# Designing a minibinder against a Providencia fimbrial protein

The target, a fimbrial protein from Providencia sp. PROV175 or possibly one domain of it: MGKFVEVTFSGTPNLALPGFIALSTGSVASGFAVGLQNSDKTPLAIDQKGSKLTLQDGANQLRFYAYLKGEPDAIANKTIKVGPYSAVATFKLDYE

The starting binder, 89 residues long: GSLSIRLRIVNFRSSANLSDRLVPEFEITTDPDGTLRVRVRLLDDDDAVGEAVVFVDPSPDPSDPRRRRVSRDRSGRDPLPVEVEVEYD

Folding the sequences together gives this model.
């Protein structure tokens, strides 16, 4: 009988880009948000539940990527501001 | 049970071309003893230019049973500026 772990990413959602992580307060940069990707680079929305990993003997590895996406209004108005930023990603691991 | 890991990654820089940005890669490894290894690498066009590795103890912190003890690998590497918090649900 295989055991599972479920992975859910969460964070403060960007209002213009639901499913993307808003930059933290205090960031210099603005006009974009942080998106997540699975190991195959396919997009993964925050708060999307149901990703499961069947546990195998030994160590089990999960790999994800982040990327930046411009907010539609910021792109249209050319108001993206570059610079230092921070973002918070929360991983929730549920074991069975 | 469940375990929430909050990673605050600071001092990223964006570029005017968002496709040429520095972005984190997250690698989460679970060991058979329950220890979590969370590796955050900062990628520049698929090349790692910074790294932070933290370990999450599977046992509750004796000083706060709602938390897990976290240790950071500081073995002489150029550290990625990462702040880590871990909460047990």
């Amino acid at each position: 009988m295989g055991k599972f772990v479920e992975v859910t990413f969460s964070g403060t959602p960007n209002l213009a880009l639901p499913g993307f992580i808003a930059l933290s307060t205090g960031s210099v940069a603005s006009g974009f948000a942080v998106g997540l990707q699975n190991s195959d680079k396919t997009p993964l929305a925050i708060d999307q539940k149901g990703s499961k990993l069947t546990l195998q003997d030994g160590a089990n590895q999960l790999r994800f990527y982040a990327y930046l996406k411009g907010e539609p209004d910021a792109i249209a108005n050319k108001t993206i501001k570059v610079g230092p930023y921070s973002a918070v990603a929360t991983f929730k691991l549920d074991y069975e | 049970g469940s375990l929430s890991i909050r990673l605050r990654i600071v001092n990223f820089r964006s570029s005017a071309n968002l496709s040429d940005r520095l972005v984190p890669e997250f690698e989460i490894t679970t060991d058979p003893d329950g220890t979590l290894r969370v590796r955050v690498r900062l990628l520049d066009d698929d090349d790692a230019v910074g790294e932070a590795v933290v370990f999450v103890d599977p046992s509750p912190d004796p000083s706060d049973p709602r938390r897990r003890r976290v240790s950071r690998d500081r073995s002489g590497r150029d550290p990625l500026p990462v702040e880590v918090e871990v909460e047990y649900d």

The site lies mainly along two target strands. The binder's first strand pairs through backbone hydrogen bonds with target Y85 to Y95, and its second with target N60 to A66. Between them, a binder loop reaches target F32, L68 and G83.

All structures and outcomes here come from computer modelling, with nothing measured in the laboratory. Every mutation is in the binder, and each design is compared with its parent, the best design so far.

## 1. F26L

Binder F26, in the second strand, rests against target F64 and F91. What happens when leucine replaces its ring?

Prediction: The mutation is tolerated, ranking about level, and the parent stays. L26 touches both phenylalanines and target L93, while its backbone partner shifts from target F64 to L62. A sizeable aliphatic side chain apparently can stand in for phenylalanine.

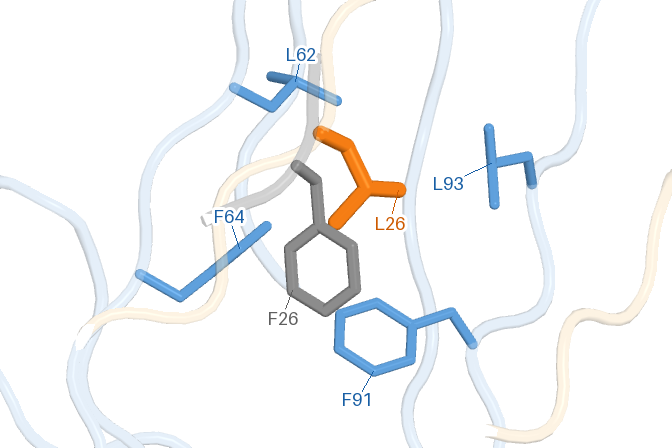
F26L near target L62, F64, F91 and L93, with the old binder laid onto the new pose, the old side chain gray, the new one orange and target residues blue. Each close-up shows one of several predicted models, with close polar atoms joined by dashes; the text goes by what most predictions agree on, which may be fewer bonds.

## 2. S4T

Binder S4, in the first strand, only grazes target T90, F91 and K92. Does an extra methyl group matter?

Prediction: S4T ranks higher and is carried forward. T4 makes equally light contact, but binder R6 now leans on target T90. Threonine favors β-strands, so it may help by steadying this one.

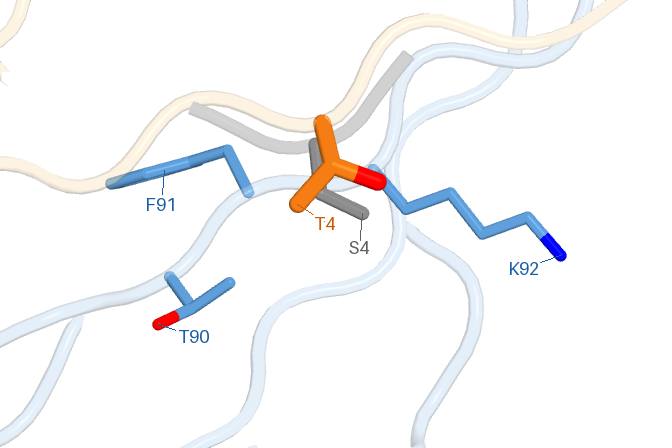
S4T beside target T90, F91 and K92.

## 3. I5M, L7Q and V38I

Binder I5 and L7 pair with target F91 and A89, and L7's side chain also meets F91. Binder V38, in the third strand, brushes target Y95. How do these mutations fare together?

Prediction: They are predicted to be damaging and are dropped. M5 and Q7 keep the backbone bonds and both touch target F91, while I38 grazes target L93. A polar glutamine in oily surroundings may be costly, but its effect is not isolated.

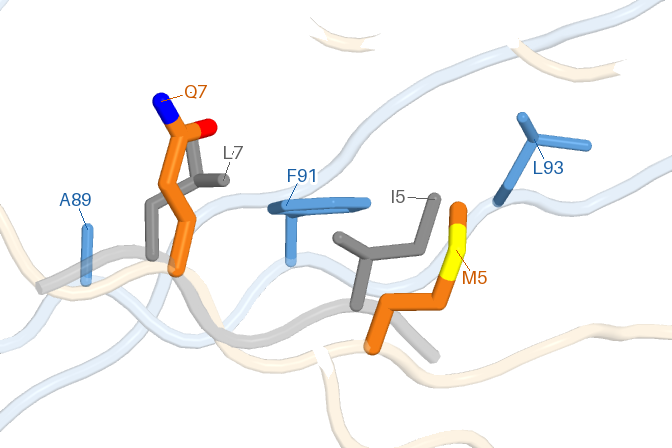
L7Q and I5M with target A89, F91 and L93.

## 4. I9R, E25P and F26S

Binder I9 pairs with target A87, and binder E25 bonds to target Q61 and forms a salt bridge with R63. Binder F26, paired with target L62 in this parent, nestles among L62, F64, F91 and L93. What follows from changing all three?

Prediction: The design ranks far lower and is discarded. The model cannot place it reliably, so its contacts are unknown. Any mutation could contribute: arginine brings charge to a hydrophobic position, proline disrupts strands, and serine removes the ring.

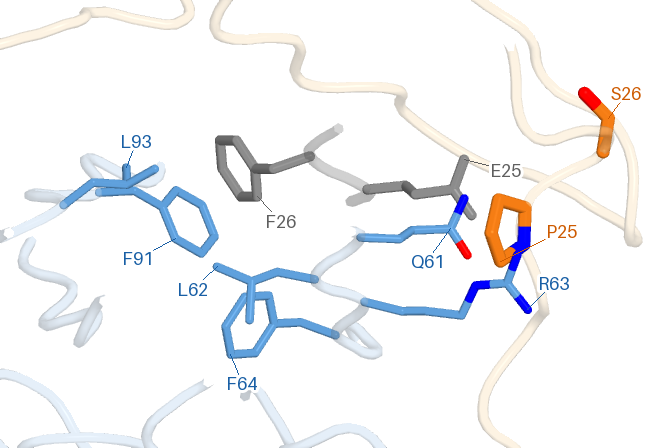
F26S and E25P laid onto the earlier design's pose, near target Q61, R63, F64 and F91.

## 5. N11R, P24L and F26Y

Binder N11 pairs with target Y85 and lies against it. Binder P24 touches target F64, Y65 and F91, and binder F26 sits in the neighboring hydrophobic cluster. Where does this combination rank?

Prediction: It ranks far higher and becomes the parent. R11 keeps the contacts with target Y85, L24 meets target F64 and A66, and Y26 reaches target F9 as well as F64 and F91. Replacing proline frees a backbone NH, which may improve the strand, and tyrosine may fill the cluster better. No single mutation can be credited.

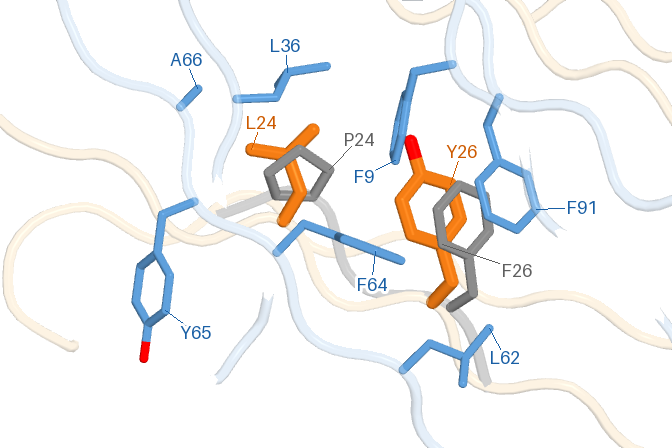
P24L and F26Y among target F9, F64, Y65, A66 and F91.

## 6. S14V

In the loop, binder S14 lightly touches target V82. What does a hydrophobic side chain do here?

Prediction: S14V ranks lower and is set aside. V14 gains contact with target F32, L68, V82 and Y85, but binder Y26 loses target F9 and binder I28 loses its backbone bond to target N60. The local gain may come at the expense of the second strand's fit.

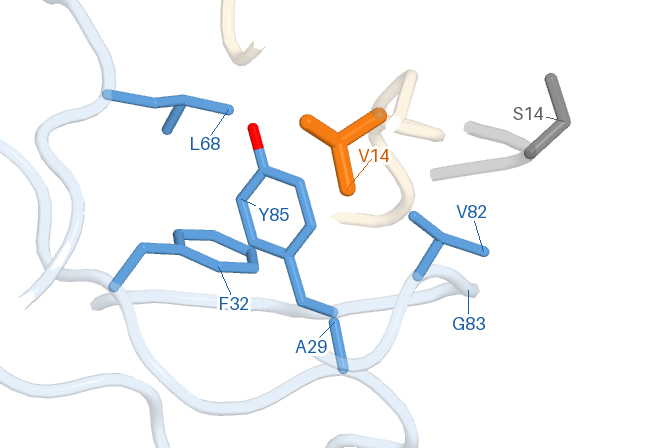
S14V near target F32, L68, V82 and Y85, with the old binder laid onto the new pose.

## 7. I5L, L7F and S15A

Binder I5 pairs with target F91 and rests on its ring, binder L7 pairs with target A89, and binder S15 skims target V82. How does the interface respond?

Prediction: The set is damaging in the model, so the parent remains. F7 touches target F91, but the backbone bonds at binder positions 5 and 7 disappear, and A15 only brushes target G83. The reshaped side chains may push the strand out of alignment.

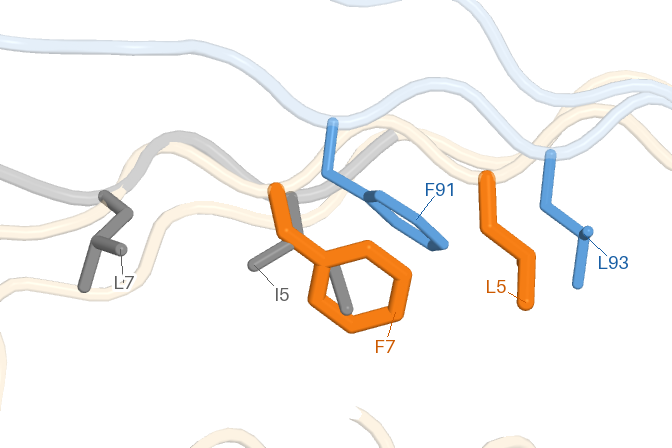
L7F and I5L beside target F91 and L93, with the old binder laid onto the new pose.

## 8. F12A

Binder F12 lies across target G83 and P84 in the loop. What is the effect of trimming it to alanine?

Prediction: The ranking hardly moves, and the parent is kept. A12 retains only faint contact with those residues, suggesting that the ring contributes little.

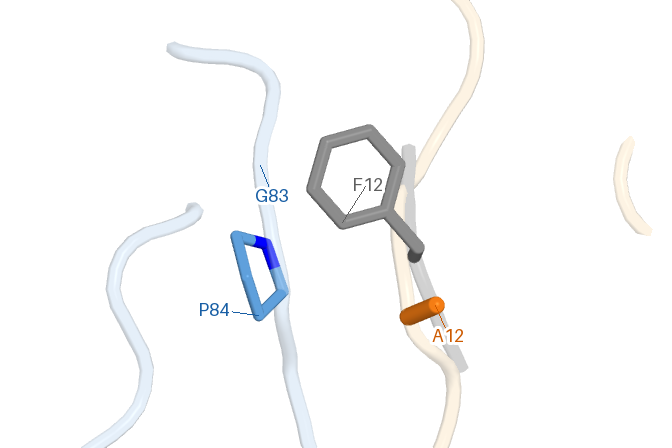
F12A next to target G83 and P84.

## 9. L18I

Binder L18, also in the loop, fits against target F32, L68 and I80. How does its isomer compare?

Prediction: L18I is predicted to be damaging and is not kept. I18 merely grazes target L68. Isoleucine branches closer to the backbone and probably cannot reach into this patch as leucine does.

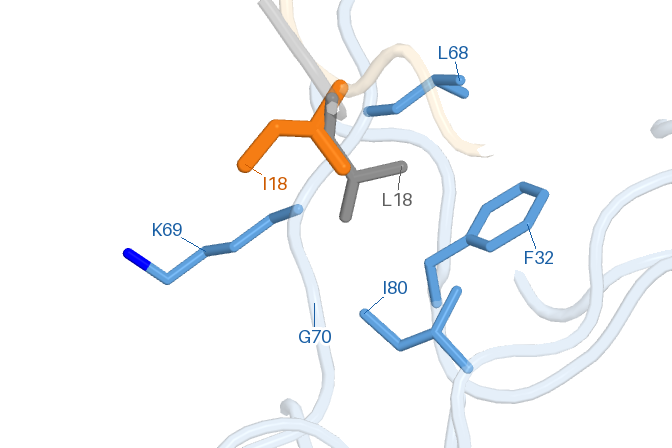
L18I with target F32, L68 and I80.

## 10. V10T

Binder V10, in the first strand, makes glancing contact with target Y85 and S86. Does swapping a methyl for a hydroxyl register?

Prediction: V10T is tolerated, with no clear gain, and the parent stands. T10 has the same light contacts, probably because it preserves valine's branched shape.

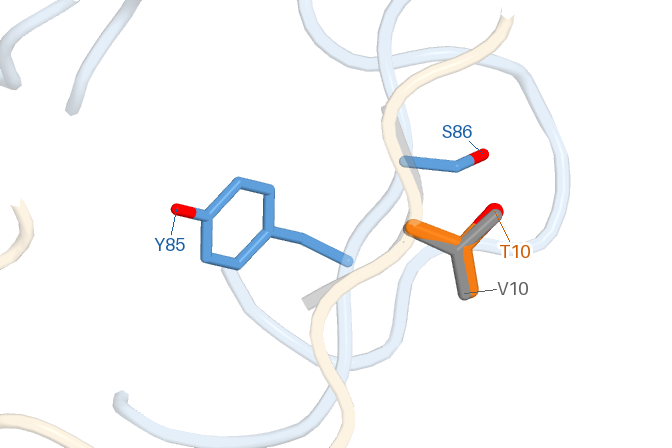
V10T alongside target Y85 and S86.

## 11. Y26N

Binder Y26 sits among target F9, F64 and F91. What happens with asparagine there?

Prediction: The design ranks far lower and is dropped. N26 keeps the backbone bond to target L62 and still touches F91, but loses F9 and F64. Since leucine could replace phenylalanine here, the likely need is hydrophobic bulk, which a small polar amide cannot supply.

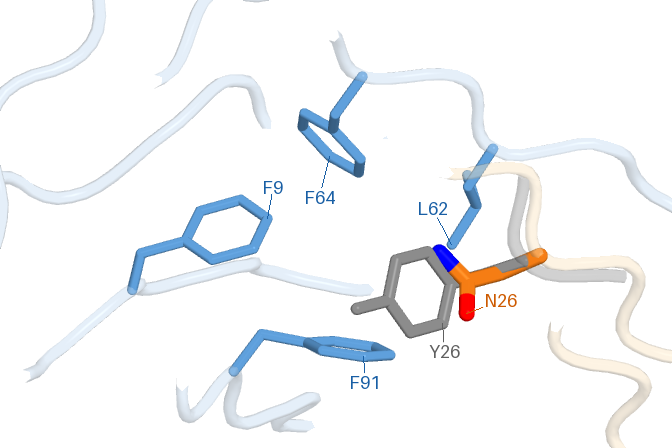
Y26N among target F9, L62, F64 and F91.

## 12. R21L

Binder R21, at the loop's end, hydrogen bonds to target Q37 and touches Y65, while sitting near the similarly charged target K41. How does leucine do?

Prediction: It ranks about the same and is not adopted. L21 keeps the contact with target Y65. Losing the hydrogen bond may offset the relief of charge repulsion.

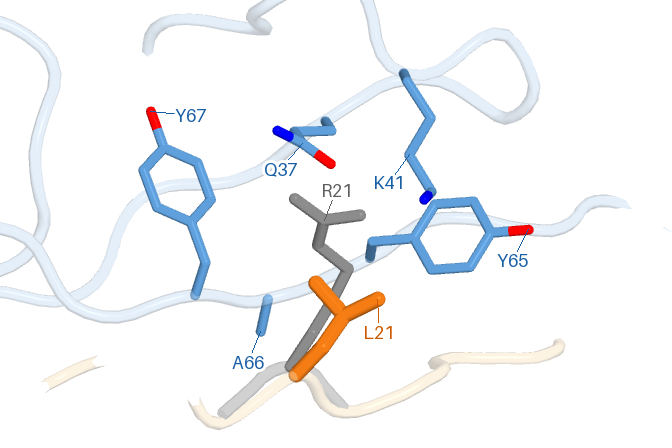
R21L near target Q37, K41 and Y65.

## 13. R8D, F12A and E27L

Binder R8 rests on target V88, binder F12 on target G83 and P84, and binder E27 on target A59. What do these mutations do together?

Prediction: The combination is predicted to be advantageous, and all three are carried forward. D8 and A12 touch the target only lightly, while L27 lies against target Q61. F12A alone was neutral, which points toward R8D or E27L. The contacts offer no clear explanation, as some nearby hydrogen bonds are lost.

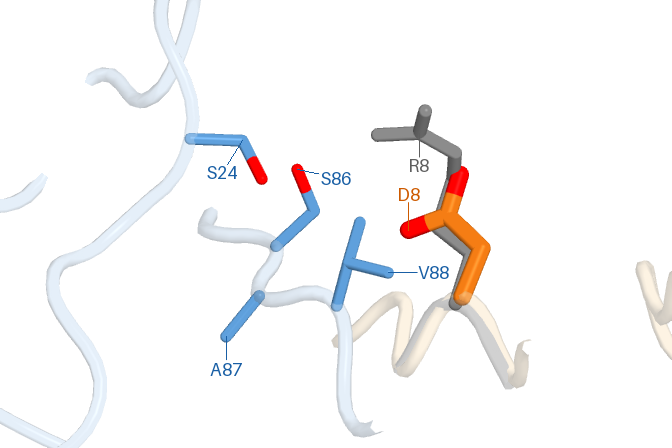
R8D beside target S86, A87 and V88.

## 14. I5V, D8R and F55W

Binder I5 contacts target F91, and binder D8 skims target S86 to V88. Binder F55, in the fourth strand, has no lasting target contact. How does this trio rank?

Prediction: It ranks far lower, leaving the parent in place. V5 still meets target F91, R8 regains target V88, and W55 stays off the interface. Binder T30 loses its backbone bond to target G58, and binder E25 loses packing against target R63. These changes do not identify which mutation is responsible.

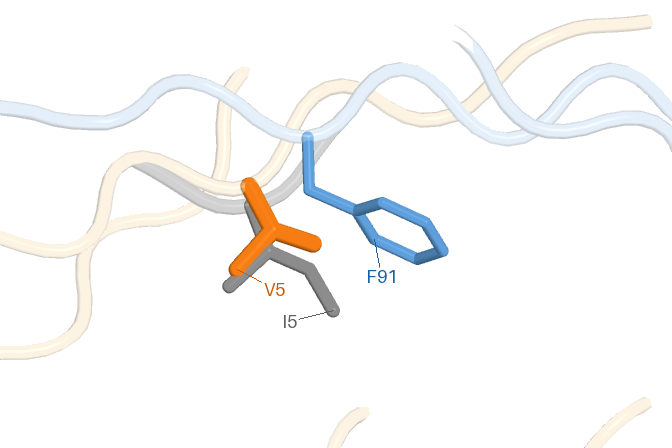
I5V next to target F91.

## 15. I5F, I28F and T30G

Binder I5, I28 and T30 pair with target F91, N60 and G58, respectively. What comes of adding two rings and a glycine?

Prediction: The model finds this severely damaging, and it is discarded. F5 touches target L93, and F28 meets target V5, N60, L62 and L93. However, G30 loses the backbone bond and binder Y26 loses target F9. The rings may crowd the core, or glycine may loosen the strand's end.

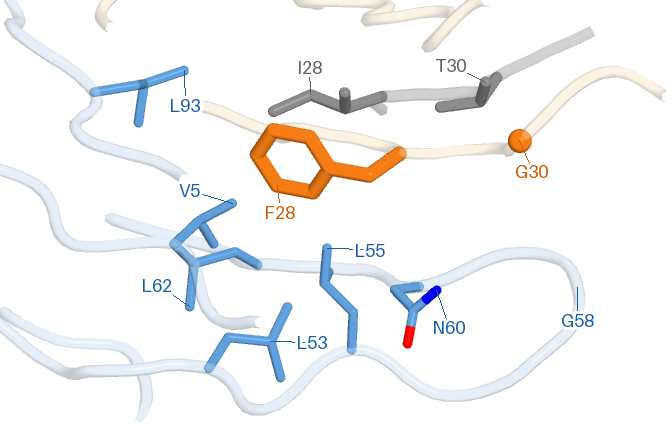
I28F and T30G near target V5, G58, N60, L62 and L93.

## 16. L22W

Binder L22 begins the second strand by pairing with target A66. What does tryptophan change?

Prediction: L22W ranks lower and is not retained. W22 keeps the bond and presses against target A66, but at the strand's far end, binder T29 and T30 lose their hold on target A59 and G58. The large ring may shift the whole strand.

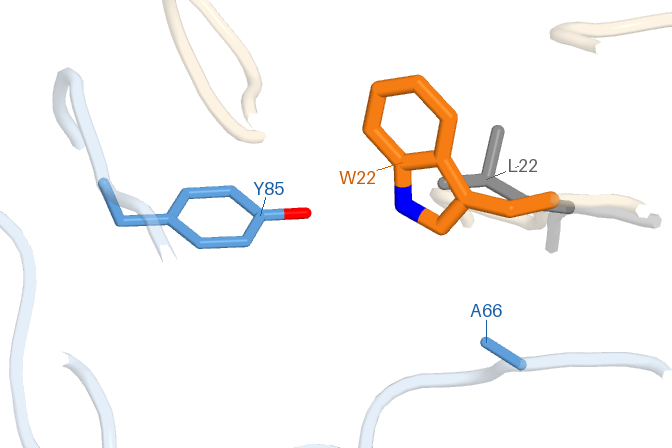
L22W beside target A66 and Y85.

## 17. T30R

Binder T30 forms a backbone bond with target G58. How does arginine fare at this edge?

Prediction: T30R is tolerated, ranking level with the parent, which stays. R30 only brushes target G58, so that bond seems dispensable on its own.

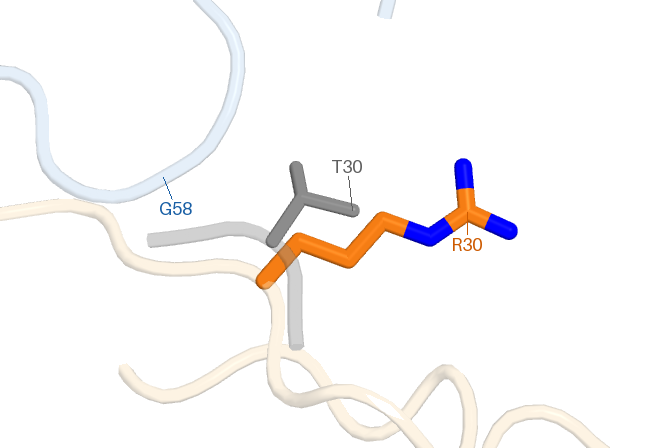
T30R next to target G58.

## What this target wants

The best design is design 13, which carries S4T, R8D, N11R, F12A, P24L, F26Y and E27L. It ranks far higher than the start, and its interface is predicted with confidence.

Its sequence: GSLTIRLDIVRARSSANLSDRLVLEYLITTDPDGTLRVRVRLLDDDDAVGEAVVFVDPSPDPSDPRRRRVSRDRSGRDPLPVEVEVEYD

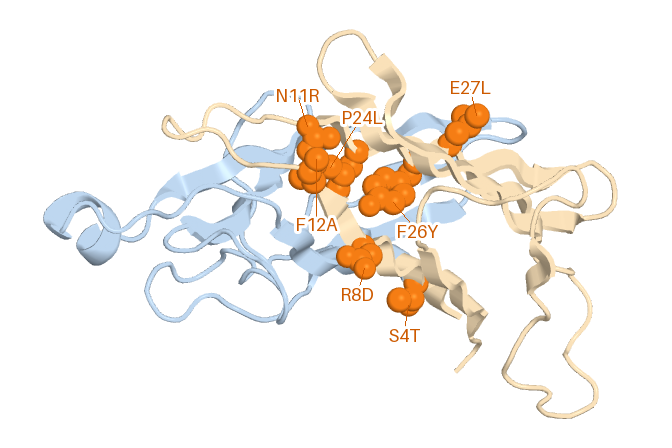
The whole final complex, with the target pale blue, the binder pale orange and side chains that differ from the start as orange spheres.

The predictions favor two well-paired strands: odd binder positions 1 to 11 along target Y95 to Y85, and even positions 22 to 30 along target A66 to G58. The clearest side-chain needs are a large, mostly hydrophobic residue at binder position 26, facing target F9, F64 and F91, and leucine at 18, facing target F32, L68 and I80.

Threonine is favored at binder position 4. Binder R11, L24 and Y26 are supported as a group, as are D8 and L27 alongside A12. Binder I5 and L7 are worth keeping, though their replacements were only tested with other mutations. Binder positions 10, 12, 21 and 30 each tolerate the substitution tried.

The predictions argue against a small polar residue at binder position 26, isoleucine at 18, valine at 14 and tryptophan at 22. Extra hydrophobic contact is not enough in itself, since several designs that add it lose strand pairing and rank lower.